The starting design is a nanobody modelled against an ArpU family transcriptional regulator from Weissella ceti. Its three complementarity-determining regions (CDRs) and part of its framework lie along a target helix and reach into nearby loops. All structures and effects described here come from computation rather than experiment. Residues are numbered sequentially along each chain, not by an antibody scheme.

Target sequence: MALLPELDKRKTIDNVRYLFEKELPRLENMARVSLGSPTISNMPSSRPDGNGNDQKFTDAIWAKNIITNIKAACEYMPEPYRTMLKLRYFDKLTWQAIEERMYISERVGQKRIEQAFMYFAESFYETDDLRVNK

Starting design: QVQLQESGGGLVQAGGSLRLSCAASGSINRGSSMTWYRQAPGKQREWVATMVYLYPDQYASSVEGRFTLSRDNAKNTVYLQMNSLKPEDTAVYYCNLRTLRGEYWGQGTQVTVSS

This is the structural model for those sequences.
């Protein structure tokens, strides 16, 4: 009798990859912050005055919260997976630069990033459960 | 499909207090925001306050210092404590839940502040 359900690794990885590669840039634009910064501003780009422009303001607050939760989920990941995600998606290094810095081949790097995505899914579930069961 | 139910509105004299509640039918997670809006007759809807999980709560300048957000996660409910109420706070108050899956609105609760 298994205590925990087995995950579909491919689908889980695909979900996490989509978040980092497709959704995160959209969240960054919505929040108008650079993820390479060590600090996310507590102030939106414009403060609403109670008129009809409030949607852009509330969108920015919500997006900043999601980005903050992404960063928090990364902090619970084991090394070297935490550092790899931070270098790629927060410091925005190319894969080549990461591979050179970490002294790994492209093939090893691909396997490591996929395992990093699996760890991320386990730490991010309270914000959005990207895990898929077999 | 999340459903939202506002409550706690009513008639109160200027200087009084009310506490509004917004109860959600499903779990509210770390990826959600709860926002209060209000709309007075003949006016555009205006933003009042927003609660998120890790980012600080935000308030419109017209209510800052008088209104306070709080939550009860076990009940999936957000509260808006409204103190030192003024006649210009008279409006229908709506709660809004934004999630990664969609955006949901309550039906509204009337707040009337008499002189």
């Amino acid at each position: 009798m298994a205590l925990l359900p087995e995950l579909d690794k491919r689908k889980t990885i695909d979900n996490v990859r989509y978040l980092f590669e497709k959704e995160l840039p959209r969240l960054e634009n919505m929040a108008r912050v650079s993820l390479g910064s060590p600090t996310i501003s507590n102030m939106p780009s414009s403060r609403p005055d109670g008129n009809g422009n409030d949607q852009k303001f509330t969108d920015a607050i919500w997006a900043k919260n999601i980005i903050t939760n992404i960063k928090a989920a990364c902090e619970y990941m084991p090394e070297p997976y935490r550092t790899m995600l931070k270098l790629r998606y927060f410091d925005k290094l190319t894969w080549q630069a990461i591979e050179e810095r970490m002294y790994i081949s492209e093939r090893v790097g691909q396997k490591r990033i996929e395992q990093a995505f699996m760890y991320f899914a386990e730490s991010f579930y309270e914000t959005d459960d990207l895990r898929v069961n077999k | 499909q999340v459903q939202l139910q506002e409550s706690g509105g009513g008639l109160v004299q200027a200087g009084g207090s009310l506490r509004l509640s917004c109860a959600a039918s499903g779990s509210i997670n770390r990826g959600s925001s709860m926002t209060w809006y209000r709309q007075a007759p003949g006016k555009q809807r205006e933003w009042v306050a927003t609660m998120v999980y890790l980012y600080p709560d935000q308030y419109a300048s017209s209510v800052e210092g008088r209104f306070t957000l709080s939550r009860d996660n076990a009940k999936n409910t957000v509260y808006l404590q409204m103190n030192s109420l003024k006649p210009e706070d008279t409006a229908v108050y709506y709660c809004n839940l934004r999630t990664l899956r969609g955006e949901y609105w309550g039906q509204g609760t009337q707040v009337t502040v008499s002189s």

The target's Trp62 sits centrally, met by binder Gly31 and Ser33 from CDR1 and Arg98 and Leu100 from CDR3. CDR2 covers target Ile61 and Asn65, and framework Trp47 rests on target Phe57 and Thr58. Binder Arg98 and Arg101 form salt bridges with target Asp59 and Asp128, respectively. Each candidate mutates the working design, the best so far, and is compared with it.

The sequence containing p.Gly31Phe, p.Ser32His, p.Tyr55Trp and p.Leu100Tyr is predicted to bind far more loosely. Binder Gly31 and Leu100 originally meet target Trp62, Ser32 grazes it, and Tyr55 covers target Ile61. No reliable complex emerges afterwards. Every replacement is larger, so crowding is plausible, but no single mutation can be blamed.

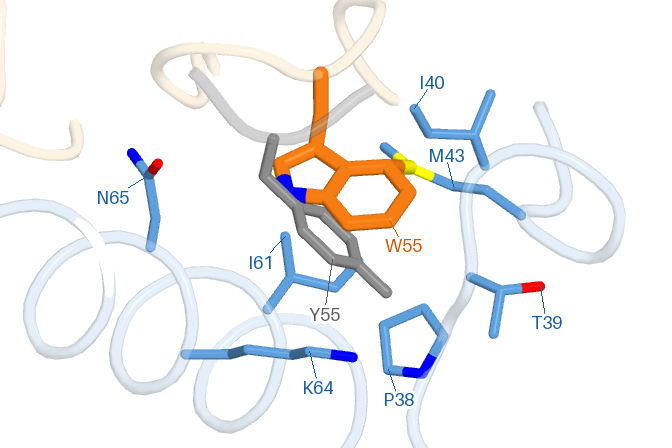
The p.Tyr55Trp site near target Ile61, Lys64 and Asn65, with the old side chain gray, the new one orange and target residues blue. Each close-up shows one of several predicted models, with close polar atoms joined by dashes; a bond that most other predictions lack is treated as absent in the text.

In the model, combining p.Ser33Arg, p.Thr50Tyr and p.Arg98Leu appears roughly neutral. Binder Leu98 still touches target Trp62 but gives up the salt bridge to Asp59, which binder Arg33 now supplies. Binder Tyr50 adds contact with target Thr58. The relocated charge may compensate for the lost one, but the working design stands.

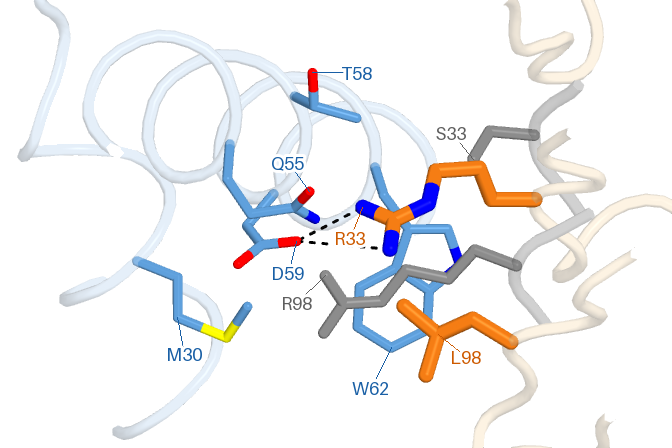
The p.Ser33Arg and p.Arg98Leu sites with target Thr58, Asp59 and Trp62.

Next, p.Gly31Ala, p.Tyr53Glu, p.Arg98Asn and p.Arg101Lys are examined together. Predicted binding is greatly diminished, and no dependable pose remains. Binder Tyr53 only brushes target Asn65, so the likelier causes are the changes beside target Trp62 and to the arginines paired with Asp59 and Asp128.

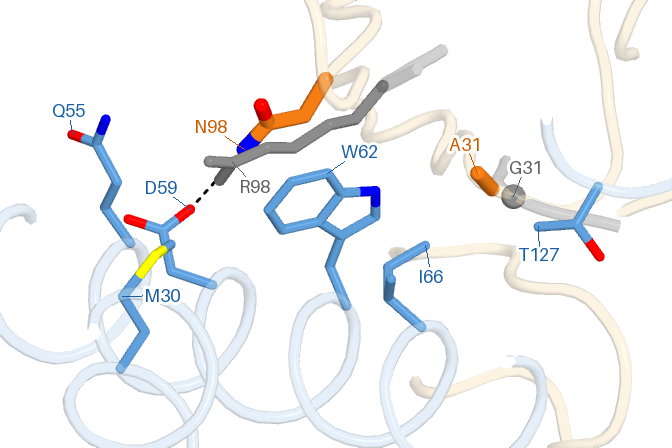
The p.Gly31Ala and p.Arg98Asn sites with target Asp59 and Trp62.

Against the target, p.Arg30Met with p.Leu54Tyr and p.Arg98Glu makes for a worse predicted binder. Binder Met30 retains backbone bonds to target Asn65 and Glu126, and Tyr54 reproduces the leucine's contacts. Binder Glu98, however, puts a negative charge beside target Asp59, probably turning attraction into repulsion.

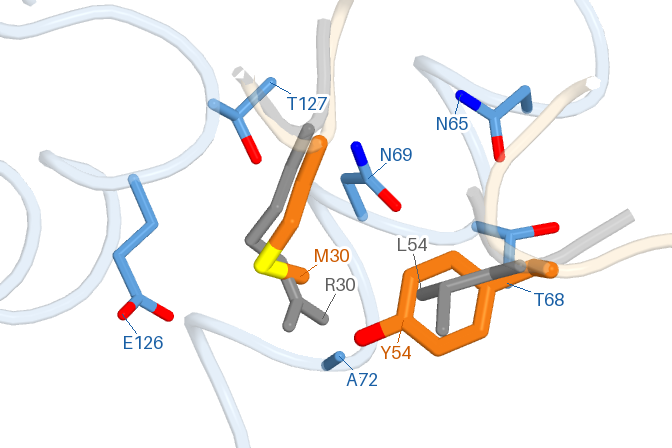
The p.Arg30Met and p.Leu54Tyr sites with target Asn65, Asn69 and Glu126.

In the p.Arg98Tyr variant, computed recognition is far poorer than in the working design, with no credible placement on the target. This isolates binder position 98. Arginine can both lie against target Trp62 and pair with Asp59, whereas a rigid, uncharged ring cannot form that salt bridge and may fit badly.

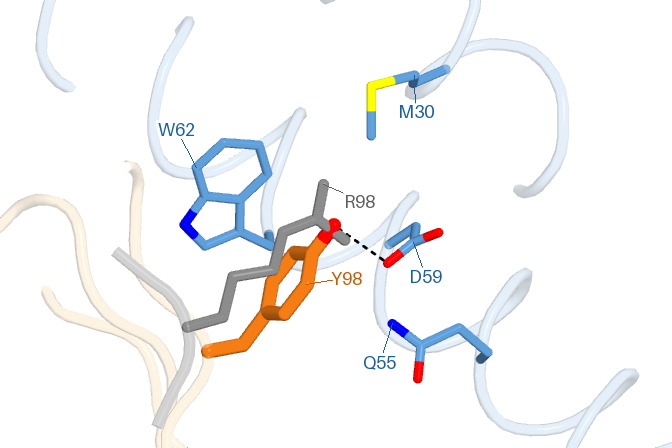
The p.Arg98Tyr site with target Asp59 and Trp62.

The sequence containing p.Asn29Thr is predicted to bind more tightly. In CDR1, Asn29 scarcely reaches target Glu126 and Thr127, while Thr29 hydrogen-bonds to the Thr127 backbone. Securing this loop seems to outweigh the lost contact between binder Trp47 and target Thr58. This candidate becomes the working design.

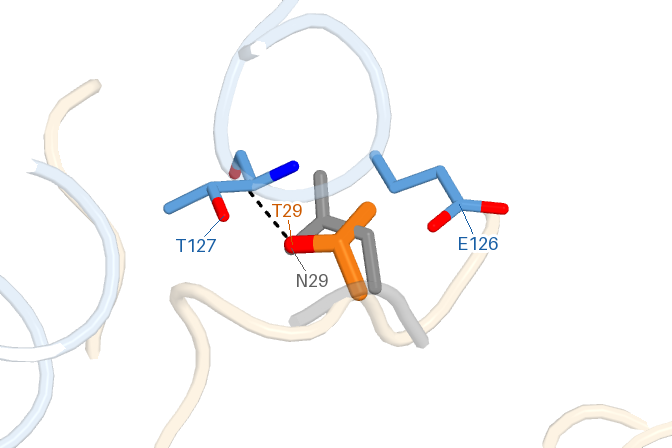
The p.Asn29Thr site with target Glu126 and Thr127.

Computationally, the set p.Ser33Ala, p.Tyr55Met and p.Glu103Arg appears to boost binding. Binder Ala33 stays against target Trp62. Binder Met55 keeps target Ile61 and Lys64 but sheds the tyrosine's other contacts, including a hydrogen bond to Thr68. Where binder Glu103 hardly met target Gln55, Arg103 rests against it and pairs with Asp59. Better charge matching may contribute, though the effects are not separated. All three mutations are carried forward.

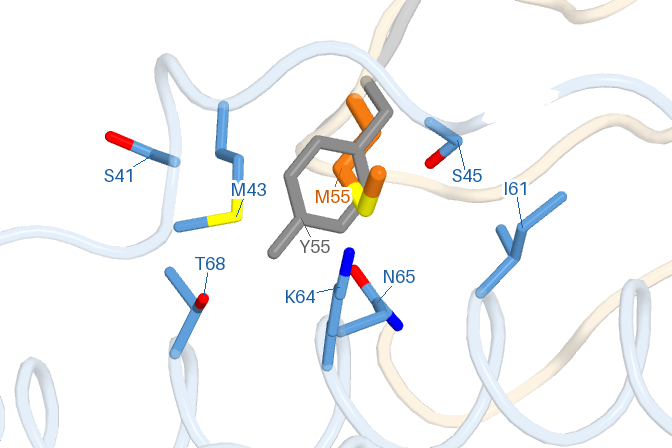
The p.Tyr55Met site with target Ile61, Lys64 and Thr68.

When p.Val52Leu is examined, predicted binding is diminished. Either binder residue touches target Ile61 and Asn65, but with leucine the pose shifts and binder Tyr59 and Glu64 lose their bonds to target Arg47. The longer side chain may be too large for this spot on the helix.

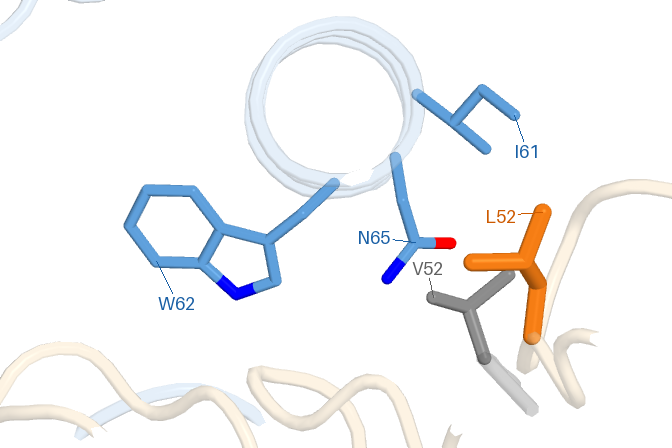
The p.Val52Leu site with target Ile61, Trp62 and Asn65.

Against the target, p.Met34Val makes for an essentially unchanged binder in the model. Neither side chain at this CDR1 position touches the target consistently, which fits the result. Methionine is retained.

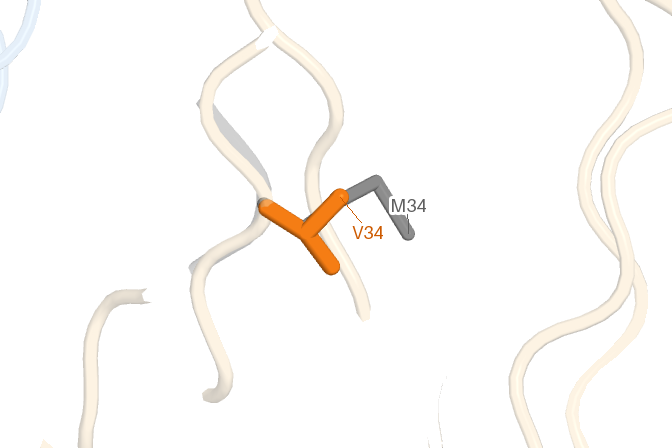
The p.Met34Val site, with no target residue close enough to be drawn.

In the variant with p.Tyr53Asn, p.Leu54Gly, p.Thr99Ile and p.Arg101Thr, predicted recognition is much poorer. Binder positions 53 and 99 remain marginal. Binder Gly54 loses the leucine's hold on target Asn65, Thr68 and Asn69, while Thr101 abandons target Asp128 and Asp129. Binder Leu100 also loses hydrophobic contacts, suggesting that both CDR2 and CDR3 loosen.

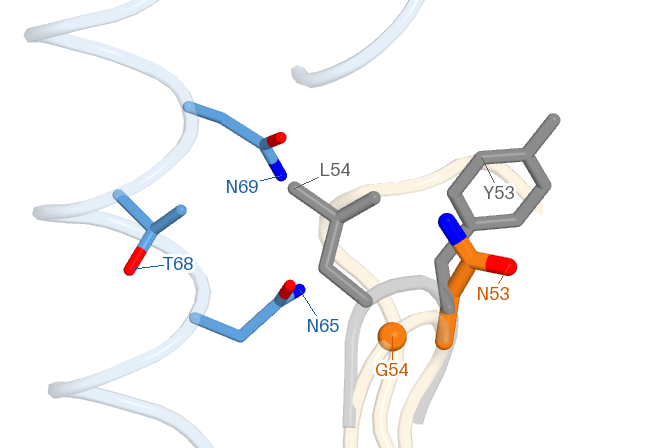
The p.Leu54Gly and p.Tyr53Asn sites with target Asn65, Thr68 and Asn69.

The sequence containing p.Gln58Met is expected to bind about as tightly as before. Methionine meets target Ile61 just as glutamine does, while binder Leu54 loses contact with target Asn65 and Thr68. Greater hydrophobicity here brings no evident gain, and glutamine stays.

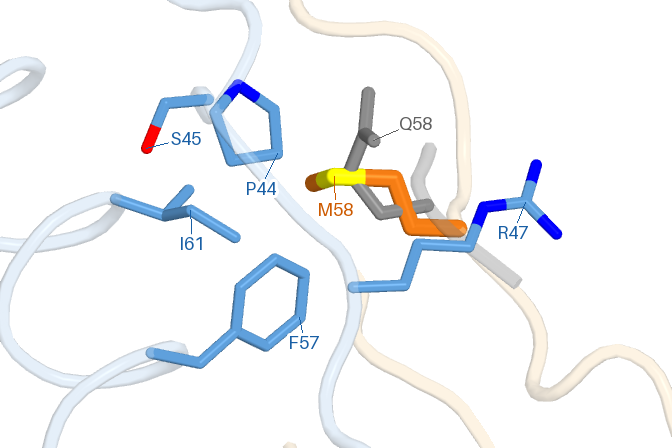
The p.Gln58Met site with target Phe57 and Ile61.

By calculation, p.Gly31Ser, p.Arg98Val, p.Thr99Asn and p.Arg103Asn together appear to compromise binding severely. Binder Ser31 keeps its backbone bond to target Trp62 and position 99 stays peripheral, but Val98 and Asn103 forfeit the salt bridges to target Asp59. Leaving that carboxylate unpaired is a plausible cost, as are the backbone bonds that CDR1 loses to target Glu126 and Thr127.

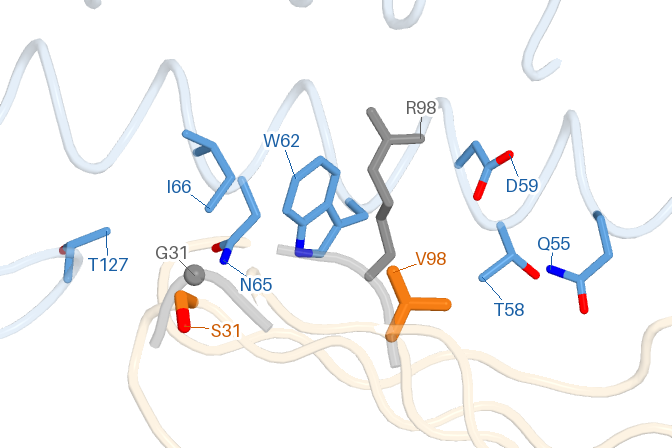
The p.Gly31Ser and p.Arg98Val sites with target Asp59, Trp62 and Thr127.

Here p.Arg101Lys is examined alone, and modelled binding is diminished. Binder Arg101 pairs with target Asp128 and hydrogen-bonds to the Asp129 backbone, whereas lysine makes no lasting contact. Neighbouring Leu100 also leaves target Leu19 and Ile66. Charge alone seems insufficient, perhaps because the arginine's reach and branched hydrogen-bonding group are needed.

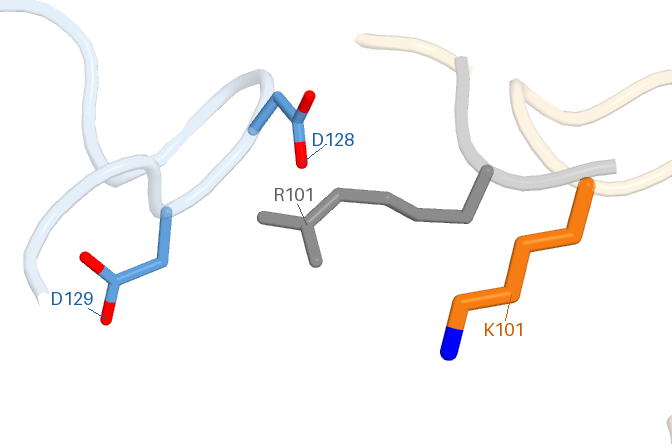
The p.Arg101Lys site with target Asp128 and Asp129.

Against the target, p.Arg30Tyr with p.Leu100Ile and p.Arg103His makes for a far worse predicted binder. Binder Tyr30 loses the hydrogen bond to target Asn69, and His103 disengages from target Gln55 and Asp59. Binder Ile100 keeps target Ile66 but misses Leu19, Trp62 and Phe124. Branching nearer the backbone may suit that hydrophobic patch poorly, although the mutation is not isolated.

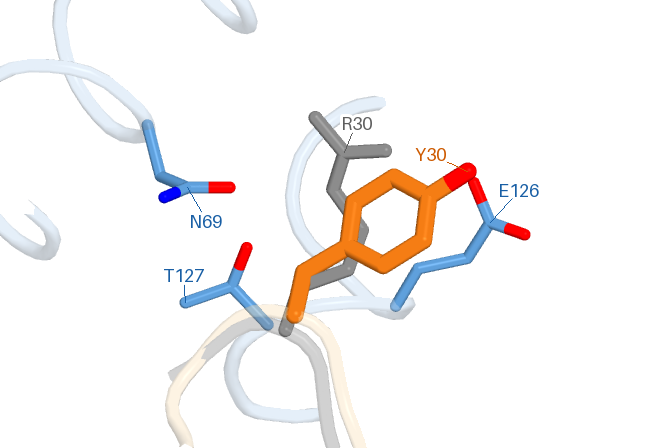
The p.Arg30Tyr site with target Asn69, Glu126 and Thr127.

In the variant with p.Gln58Ile, p.Leu100Arg and p.Arg101Leu, computed recognition is far poorer. Binder Ile58 preserves contact with target Ile61. Binder Arg100 forms salt bridges with target Glu23 and Asp128 but vacates the hydrophobic patch, and Leu101 finds no stable partner. The new ion pairs apparently cannot replace the original arrangement.

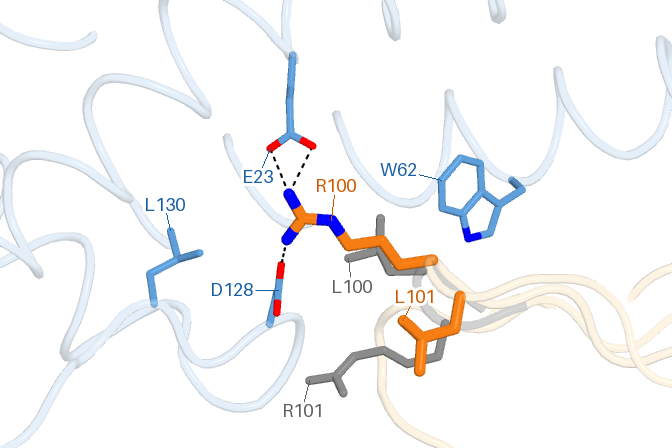
The p.Leu100Arg and p.Arg101Leu sites with target Glu23, Trp62 and Asp128, the old binder laid onto the new pose.

The sequence containing p.Arg30Leu, p.Ala33Gly, p.Val52Ile and p.Arg98Gly is predicted to bind much more loosely, without a trustworthy pose. The glycines strip side chains from target Trp62 and remove a partner of Asp59, while the other mutations alter residues facing target Glu126 and Ile61. Their separate contributions are unknown.

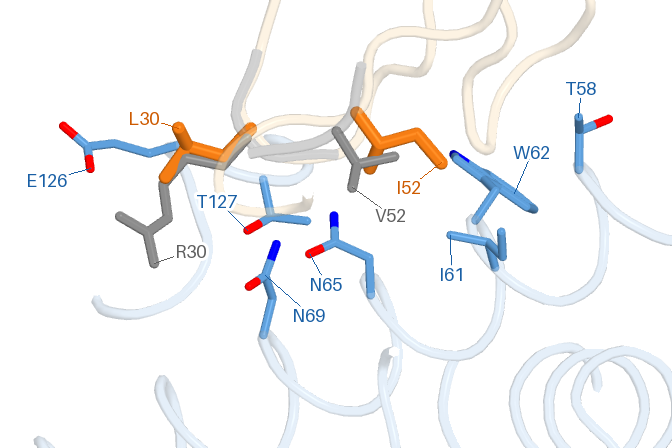
The p.Arg30Leu and p.Val52Ile sites with target Ile61, Asn65 and Glu126.

In the model, p.Gly31Leu, p.Tyr59Gly, p.Leu100Gly and p.Arg101Asn jointly appear to compromise binding heavily, and the complex is no longer well defined. They add bulk beside target Trp62, alter a residue whose backbone bonds to target Arg47, and remove the side chains serving the hydrophobic patch and Asp128. Any of these could matter.

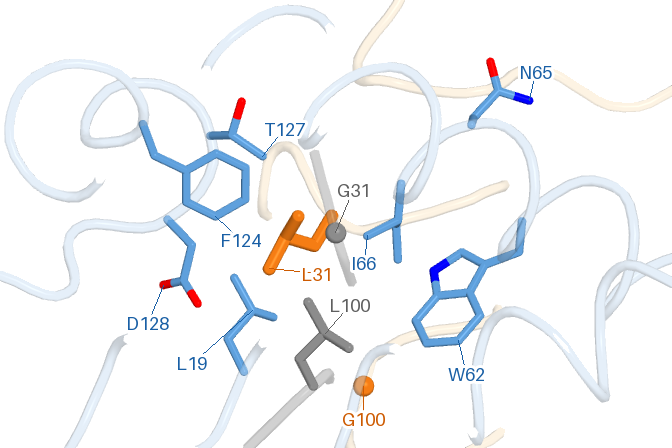
The p.Gly31Leu and p.Leu100Gly sites with target Trp62, Ile66 and Phe124.

Here p.Thr29Asn, p.Arg30Asp, p.Thr50Val and p.Arg103Asn are examined together. Predicted binding is enhanced. Binder Asn29 now makes the bond to the target Thr127 backbone, so threonine is not essential for it. Binder Asp30 keeps a backbone bond to target Glu126 despite their like charges. Binder position 50 moves from target Ile61 to Thr58, and Asn103 trades the Asp59 salt bridge for a hydrogen bond to target Gln55. The pose shifts: binder Trp47 leaves target Pro48 and Asp54, while binder Thr35, Arg45 and Asn96 engage target Thr58, Asp54 and Gln55, respectively. This reseating may explain the gain, which belongs to no single mutation. All four are kept.

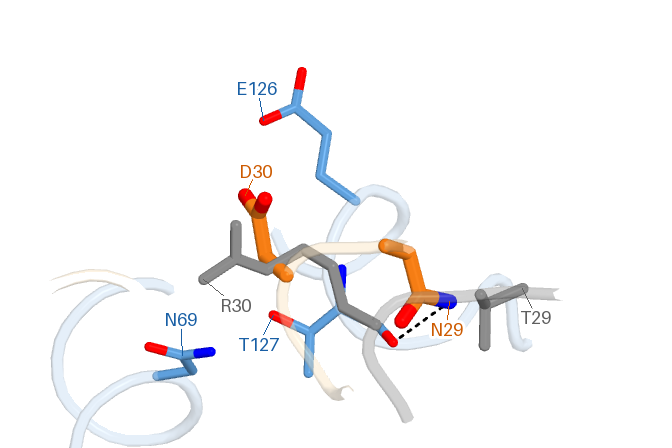
The p.Arg30Asp and p.Thr29Asn sites with target Asn69, Glu126 and Thr127.

That candidate is the best overall, with a confidently modelled interface and far better predicted binding than the start. Position 29 having reverted, its net mutations are p.Arg30Asp, p.Ser33Ala, p.Thr50Val, p.Tyr55Met and p.Glu103Asn.

Final design: QVQLQESGGGLVQAGGSLRLSCAASGSINDGSAMTWYRQAPGKQREWVAVMVYLMPDQYASSVEGRFTLSRDNAKNTVYLQMNSLKPEDTAVYYCNLRTLRGNYWGQGTQVTVSS

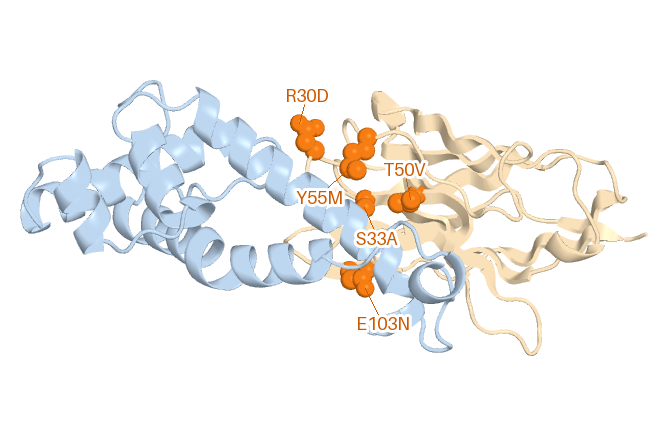
The whole final complex, target pale blue and binder pale orange, with side chains that differ from the start as orange spheres.

For this target, the predictions favor a CDR3 that matches acidic and hydrophobic sites side by side: Arg98 across target Trp62 and Asp59, Leu100 against Trp62, Ile66 and Phe124, and Arg101 at Asp128 and Asp129. Single mutations support both arginines, while the evidence for Leu100, and for keeping Gly31 beside target Trp62, comes only from combinations. The models also favor a compact Val52 against target Ile61 and Asn65, hydrogen bonds from binder positions 29 and 30 to the backbone of target Thr127 and Glu126, and polar partners for target Asp54 and Gln55. They disfavor leaving target Asp59 without a positive partner, exchanging binder Arg101 even for lysine, and enlarging the residues at binder positions 31 and 52.